Mutating a nanobody against an archaeal DUF835 protein

A phenylalanine, set in a strand between an isoleucine and a second phenylalanine, was the most distinctive residue of the site. The target was a DUF835 domain-containing protein from Archaea, and the binder was a nanobody of 115 residues. All structures and binding effects described here were predicted by computation, and none was measured in a laboratory.

Target sequence: MSSLLIITPVEKLQKKINKIVSSMQNCTGIYVSLNKTQKSIEETLKKNKIKTEKIFFIDCVTSEKQKEEVLHISPRDLEKLSYAISSFIKEIKGEKFLIIDALSTLLIYNDENKVAAFVKEIADYASENNARVIAFSPSTKGEELLNKIFNFFDKVEKEEDEIKTRKKQDLIY

Starting nanobody: QLQLVESGGGLVQAGGSMRLSCAASRNVRVYYMGWHRQAPGKQRELVAKIIVAVTDYADSVKGRFTISRDNTKNTVYLQMNSLKVEDTAVYYCAAAESSSGFDYWGQGTQVTVSS

The two are predicted to dock like this:
């Protein structure tokens, strides 16, 4: 089982998520939604012809609106979030995947060391329990966190903004 | 096809306790399981839910009701303590395979709390 950290520009993030989720539709998924409500993510996936029947959502966006069949967890409560993720991983049989969309949002509510410890705990548990972890982070945020956690993943994919890439190329001249 | 059968309802005096059971026809360990209730003339409302091992409750029952499950028996329970007359309702067990909605419902069991 592989764990993957994807660092990509904000504007490309959803396209990357859609591609990965589409490739795993035969597996049961756990989707931690930190930037958008479960409803918004489900609508986006369905619009892109991605089935969501095998996806368990954990909605971490503060909302006045409740959905009875959705687990809502405050992004401040990393212990409850970790417990929920671990419980799903333990009880789901066969191949499964975990999407974290996106790690940078946790830094709004938690200090960097707590987030790093949370990521390590989840990555370790998933590795022991036959679960793929795919964590997303925008390329422009949370650089110190990313330096602390990249070793927790089997693979790190980094994609930079075209504007940044052009500036680096110009400077090398 | 998932079938759900509730049991354990009946008449109880206010302040009393009662335990409802929901037997599932197959393994539901990763299902979103919930207890809903509908009082006469009112809309059906979620009372308690359990998703894997994580529980949540309506504010009106927090501290008085406890949802639990026994995966070896494919059964979900609702322990109701400190019952009030306003808890009188038909209680339904429901299940959802994902966030798409509660698609499976039991027939309901009547709970009546007398003063």
């Amino acid at each position: 089982m592989s764990s993957l950290l994807i660092i990509t520009p904000v504007e490309k993030l959803q396209k990357k998520i859609n591609k990965i989720v589409s490739s795993m539709q035969n597996c049961t998924g756990i989707y931690v939604s930190l930037n958008k409500t479960q409803k918004s993510i489900e609508e986006t996936l369905k619009k892109n012809k991605i089935k969501t029947e095998k996806i368990f959502f954990i909605d971490c966006v503060t909302s006045e609106k409740q959905k009875e069949e959705v687990l809502h967890i405050s992004p401040r409560d990393l212990e409850k979030l970790s417990y929920a993720i671990s419980s799903f991983i333990k009880e789901i049989k066969g191949e499964k995947f975990l999407i974290i969309d996106a790690l940078s949002t946790l830094l709004i509510y938690n200090d960097e060391n707590k987030v790093a410890a949370f990521v390590k705990e989840i990555a370790d548990y998933a590795s022991e329990n036959n679960a793929r972890v795919i964590a997303f982070s925008p390329s422009t945020k949370g650089e110190e966190l990313l330096n602390k956690i990249f070793n927790f993943f089997d693979k790190v994919e980094k994609e930079e903004d075209e504007i940044k890439t052009r500036k680096k190329q110009d400077l090398i001249y | 096809q998932l079938q759900l059968v509730e049991s354990g309802g009946g008449l109880v005096q206010a302040g009393g306790s009662m335990r409802l059971s929901c037997a599932a026809s197959r393994n539901v360990r990763v299902y979103y399981m919930g207890w809903h209730r509908q009082a006469p003339g009112k809309q059906r409302e979620l009372v308690a839910k359990i998703i894997v091992a994580v529980t949540d409750y309506a504010d009106s029952v927090k501290g008085r009701f406890t949802i639990s499950r026994d995966n070896t028996k494919n059964t979900v329970y609702l322990q109701m303590n400190s019952l009030k007359v306003e808890d009188t309702a038909v209680y339904y067990c429901a299940a959802a395979e994902s966030s798409s909605g509660f698609d499976y419902w039991g027939q309901g069991t009547q709970v009546t709390v007398s003063s």

Residues were numbered sequentially along each chain, without an antibody scheme, making that phenylalanine F56. The site also included an acidic loop carrying E68 and E69, a helix bearing Y83, F88 and E91, and the polar helical pair Q38 and E42.

In the starting model, the nanobody used all three of its binding loops. CDR1 reached target F56, E69 and E91, CDR2 lay against L71 and the F88 helix, and CDR3 touched Q38, E42, E53 and the acidic loop. Each mutant was made from, and compared with, the running best, which at first was the starting nanobody.

1. Relative to the running best, I51K made the nanobody a far poorer predicted binder. In CDR2, I51 had packed against target L71 and F88, two hydrophobic side chains well suited to an isoleucine. The lysine mutant could not be placed on the target with confidence. A likely reason was the cost of stripping water from a charged amine and setting it against a nonpolar patch.

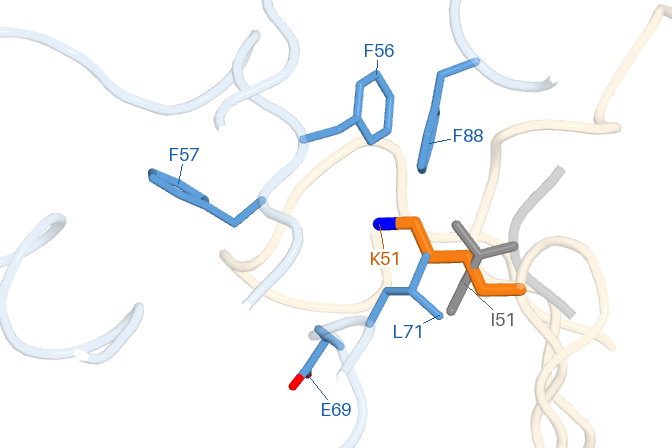
Binder mutation I51K with target F56, F57, E69, L71 and F88, showing the old side chain in gray, the new one in orange and target residues in blue. Each close-up shows one of several predicted models, with close polar atoms joined by dashes; the text follows the consensus of the predictions, so the two can differ.

2. For the V54S mutant, the computed strength of binding shrank. V54, also in CDR2, had rested on target L71, Y83 and A84, and no reliable arrangement emerged with serine in its place. Being smaller and polar, serine probably covered this largely hydrophobic surface less well. Valine was kept.

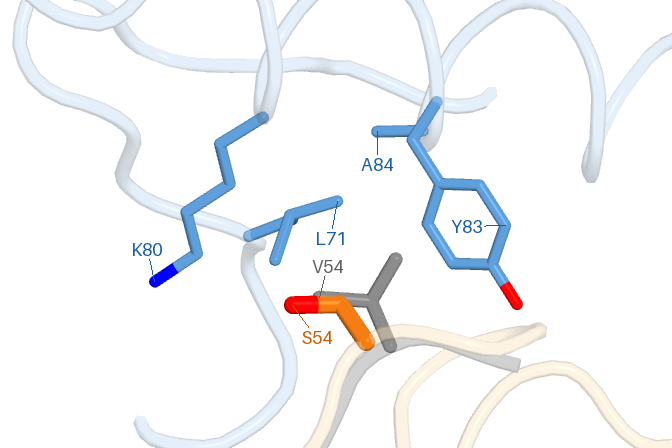
V54S beside target L71, K80, Y83 and A84.

3. In the S99W mutant, predicted recognition of the target was poorer. S99 in CDR3 had formed hydrogen bonds with target Q38 and E42. The mutant's binding geometry was uncertain, but tryptophan removed the hydroxyl and brought a bulky ring system that may have fitted badly among these polar partners.

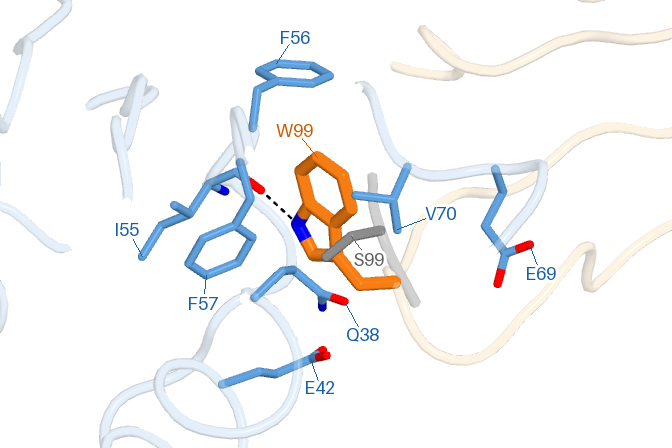
S99W with target residues including Q38, E42, F56 and F57.

4. In terms of modelled binding, the I51L mutant was impaired, though less severely than I51K. It gave no dependable picture of whether the contacts with target L71 and F88 survived. Leucine matches isoleucine in size and is similarly hydrophobic, but branches one carbon farther from the backbone, so the loss suggested that shape also mattered here.

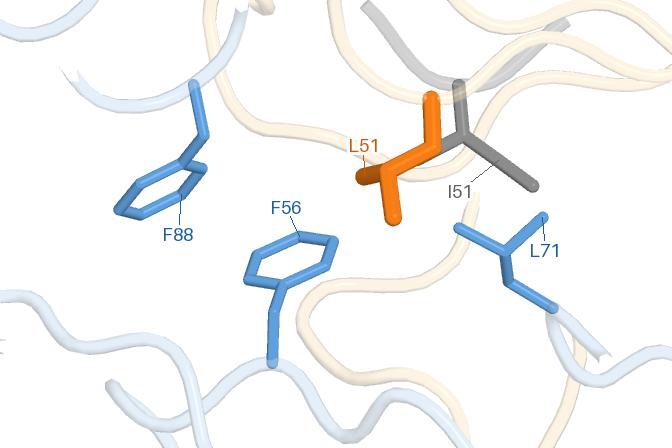
I51L beside target F56, L71 and F88.

5. Once S100V was introduced, the predicted interaction with the target weakened. S100 in CDR3 had only grazed target E42 and E69, and the mutant had no trustworthy placement, so the contacts explained little. A small polar residue may simply have suited these acidic surroundings better than valine did.

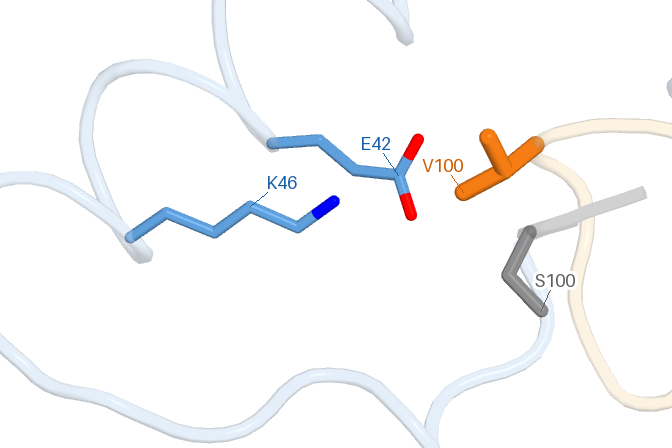
S100V with target E42 and K46.

6. Compared with the running best, S98R made the nanobody a roughly equivalent binder in the predictions. S98 in CDR3 had lain against target E53. Arginine retained that contact and added a salt bridge to target E42. The pairing brought no clear benefit, perhaps because it barely repaid the cost of desolvating and immobilizing a long side chain. The mutation was not carried forward.

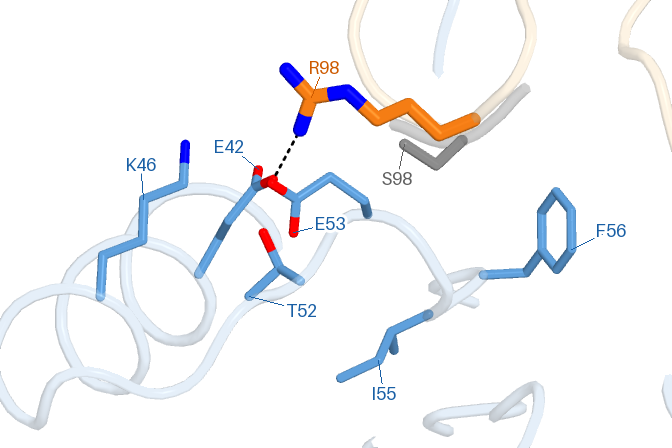
S98R with target E42, K46, T52, E53, I55 and F56.

7. For the V30Q mutant, the expected strength of binding fell. V30 in CDR1 had made no consistent contact with the target, and the mutant complex could not be modelled confidently, leaving the loss unexplained by contacts. The starting nanobody remained the running best.

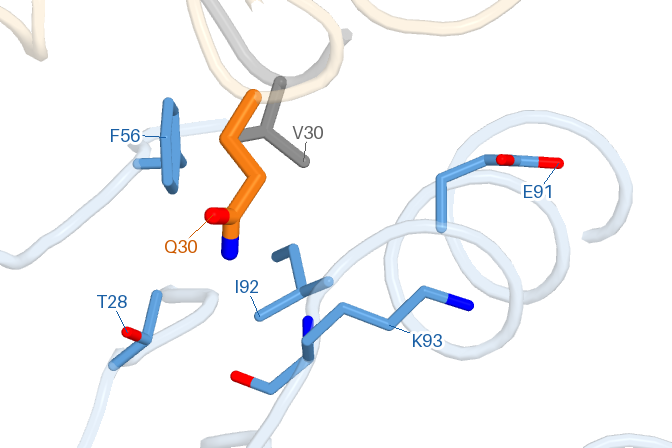
V30Q with target T28, F56, E91, I92 and K93.

8. In the S98K mutant, predicted recognition of the target was better. Like serine, lysine lay against target E53, but it also hydrogen-bonded to the E53 backbone and packed against F56. Its methylene chain suited an aromatic neighbour, and its amine suited a backbone carbonyl. Since arginine had brought the same charge without a gain, this particular fit probably mattered more than charge alone. S98K became the running best.

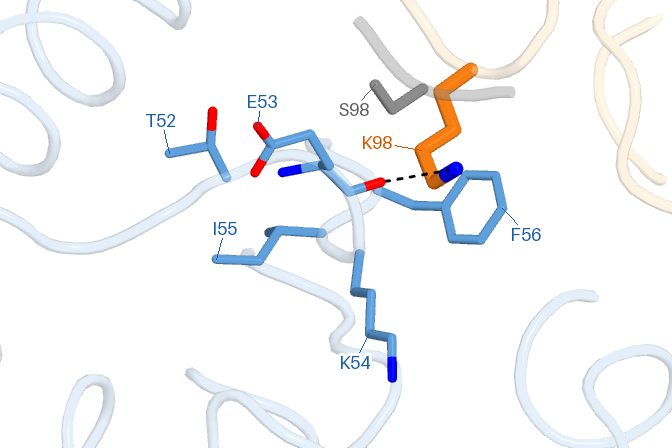
S98K beside target T52, E53, K54, I55 and F56.

9. As for computed binding, the K49Y mutant was severely impaired. K49 in CDR2 had hydrogen-bonded to the backbone of target K67, E68 and V70 while resting against E68. With tyrosine, no convincing complex was obtained. A lysine amine can donate hydrogen bonds in several directions and complement an acidic loop, a role that a rigid, neutral phenol presumably could not fill.

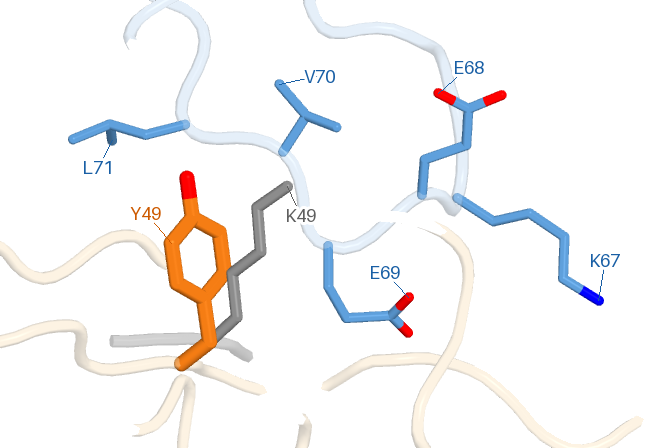
K49Y beside target K67, E68, E69, V70 and L71.

10. Once V52L/A53W was introduced, the modelled interaction weakened sharply. In CDR2, V52 had packed against target S87, F88 and E91, and A53 against Y83. The double mutant's position on the target was unresolved. Two larger side chains may have crowded the helix, but neither mutation was tested alone, so neither could be singled out.

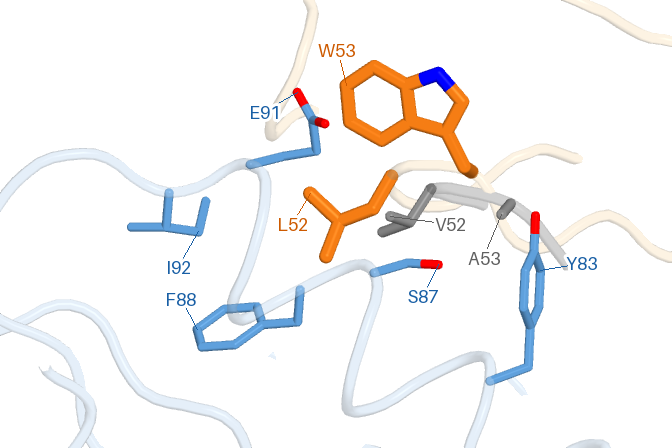
V52L/A53W with target Y83, S87, F88, E91 and I92.

11. Relative to the running best, V52E made the nanobody a much poorer predicted binder. The valine had touched target S87, F88 and E91, whereas the glutamate's contacts could not be established. In the same position, its carboxylate would have faced both the nonpolar ring of F88 and the negative charge of E91, a plausible double penalty.

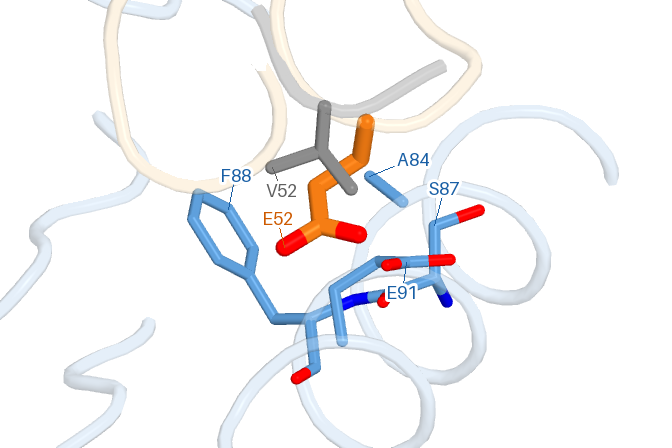
V52E laid onto the earlier design's pose, with target A84, S87, F88 and E91.

12. For the V52I mutant, the predicted strength of binding grew. Where valine had met target S87, F88 and E91, isoleucine packed steadily only against F88 in this model. Elsewhere, binder R29 no longer sat close to the like-charged target K93. The contacts did not fully explain the gain, although the extra carbon may have improved the fit to F88 while preserving valine's branching near the backbone. V52I/S98K became the running best.

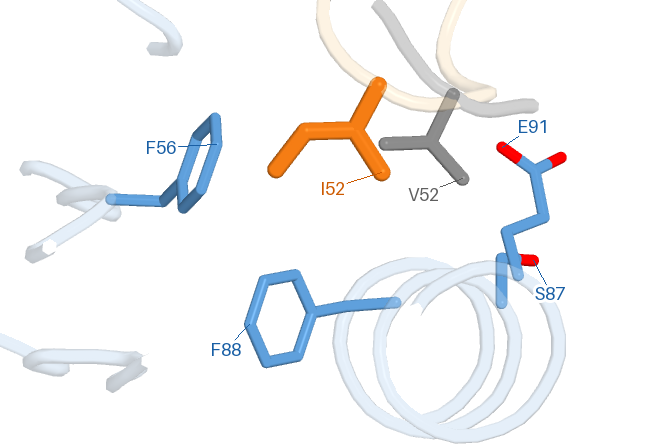
V52I beside target F56, S87, F88 and E91.

13. In the Y31P/F102H mutant, computed recognition of the target was far poorer. In CDR1, P31 touched target F56, where Y31 had made no steady contact. In CDR3, H102 lost the packing that F102 had made against target E68 and E69. The wider interface also shifted: binder Y32 left target F56 and gained E68, binder A53 met E91, and binder V54 met F88. The lost phenyl ring, proline's constraint on the backbone, or both could have been responsible.

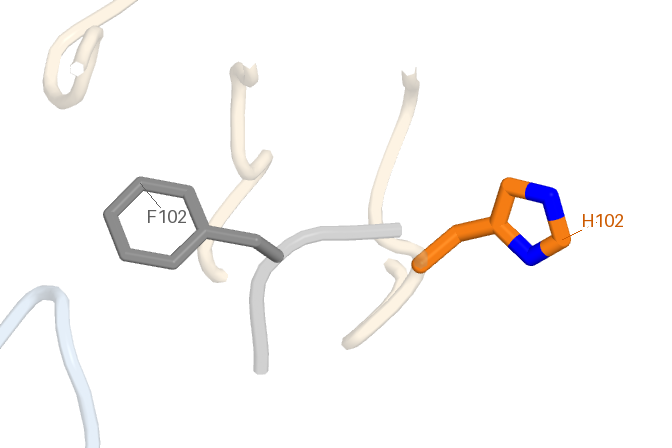
F102H, with the old binder laid onto the new pose and no target residue near enough to be drawn.

14. In predicted binding, the K98L mutant was greatly impaired. K98 had packed against target F56 in the running best, and the leucine mutant found no well-defined place on the target. Leucine offered hydrocarbon surface but lacked lysine's reach and amine. Together with the serine and arginine results, this suggested that the position needed a polar tip. Lysine stayed.

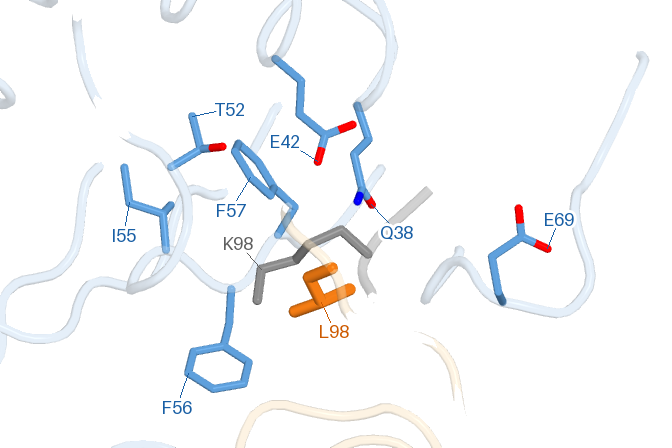
K98L laid onto the earlier design's pose, with target residues including E42, T52, I55 and F56.

15. Once S99N/G101R was introduced, the predicted interaction strengthened. In CDR3, S99 had hydrogen-bonded to target E42, whereas N99 bonded to Q38 and the backbone of I55 and packed against F57. R101, like the glycine before it, only brushed target E69. Binder K98 gained contacts with target K54 and I55, although binder R29 again approached K93. The contacts pointed to asparagine, whose compact amide can both donate and accept hydrogen bonds, but the two mutations were never separated. Both joined the running best.

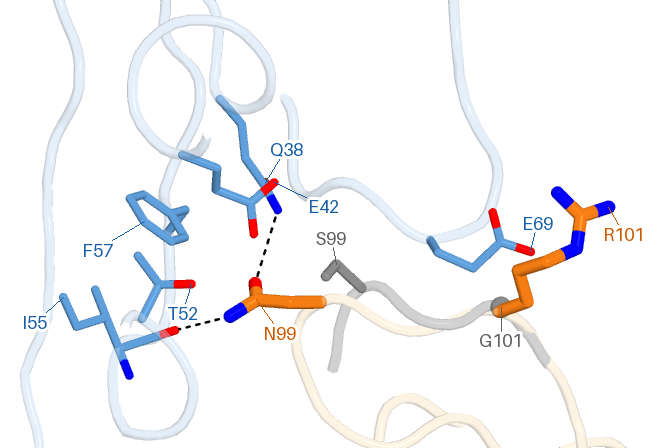
S99N/G101R, with the old binder laid onto the new pose, beside target Q38, E42, T52, I55, F57 and E69.

16. Relative to the running best, V30F made the nanobody a better predicted binder. By this stage V30 in CDR1 rested against target F56. Phenylalanine kept that contact and extended to E91 and I92. Binder Y32 lost its contact with F56, and binder R29 was no longer near K93. The broad nonpolar ring probably bridged the strand and the end of the helix, a role consistent with the earlier loss on introducing polar glutamine. V30F was kept.

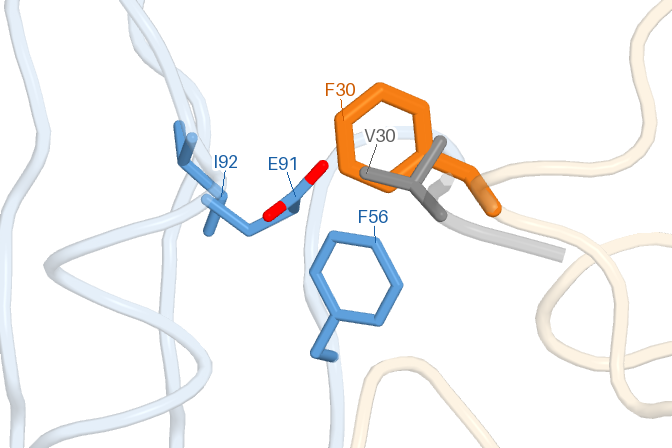
V30F beside target F56, E91 and I92.

The best design overall was V30F/V52I/S98K/S99N/G101R, which was predicted to bind far better than the starting nanobody.

Final nanobody: QLQLVESGGGLVQAGGSMRLSCAASRNVRFYYMGWHRQAPGKQRELVAKIIIAVTDYADSVKGRFTISRDNTKNTVYLQMNSLKVEDTAVYYCAAAEKNSRFDYWGQGTQVTVSS

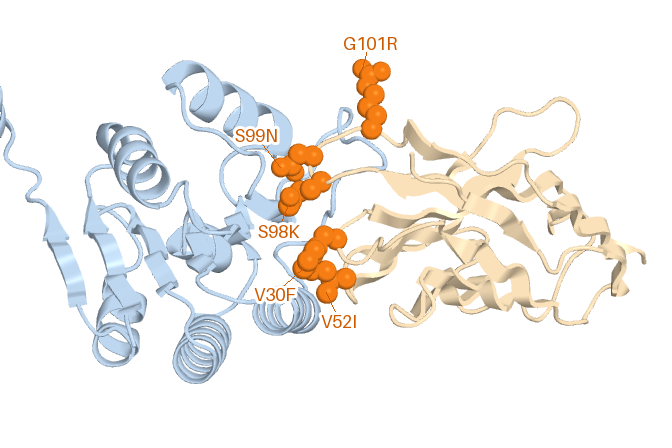
The whole final complex, with the target in pale blue, the binder in pale orange and the side chains that differ from the start as orange spheres.

The predictions favored a closely fitted hydrophobic cover over target F56, L71 and F88, supplied by binder F30, I51, I52 and V54. Position 30 did best with an aromatic ring, and positions 51, 52 and 54 with nonpolar side chains branched near the backbone. In the final model, I52 reached target F56, S87, F88 and E91.

Around this patch, the predictions favored polar side chains able to bond to the target's backbone: K49 at E68 and V70, K98 at E53, and N99, tested only alongside R101, at T52 and I55. Binder F102 lay against the acidic loop, as did Y32 and the framework residues H36 and L46, while R29 formed a salt bridge with target E91. Those last four binder residues were never mutated, so their importance remained untested.

The changes to avoid, by the same predictions, were lysine or even leucine at 51, glutamate at 52, polar replacements at 30 and 54, and the pairs V52L/A53W and Y31P/F102H. Aromatic or aliphatic replacements at the polar positions 49, 98, 99 and 100 also fared badly. In these models, the target was best served by snug nonpolar side chains on its hydrophobic patch and hydrogen-bond donors along the neighbouring backbone.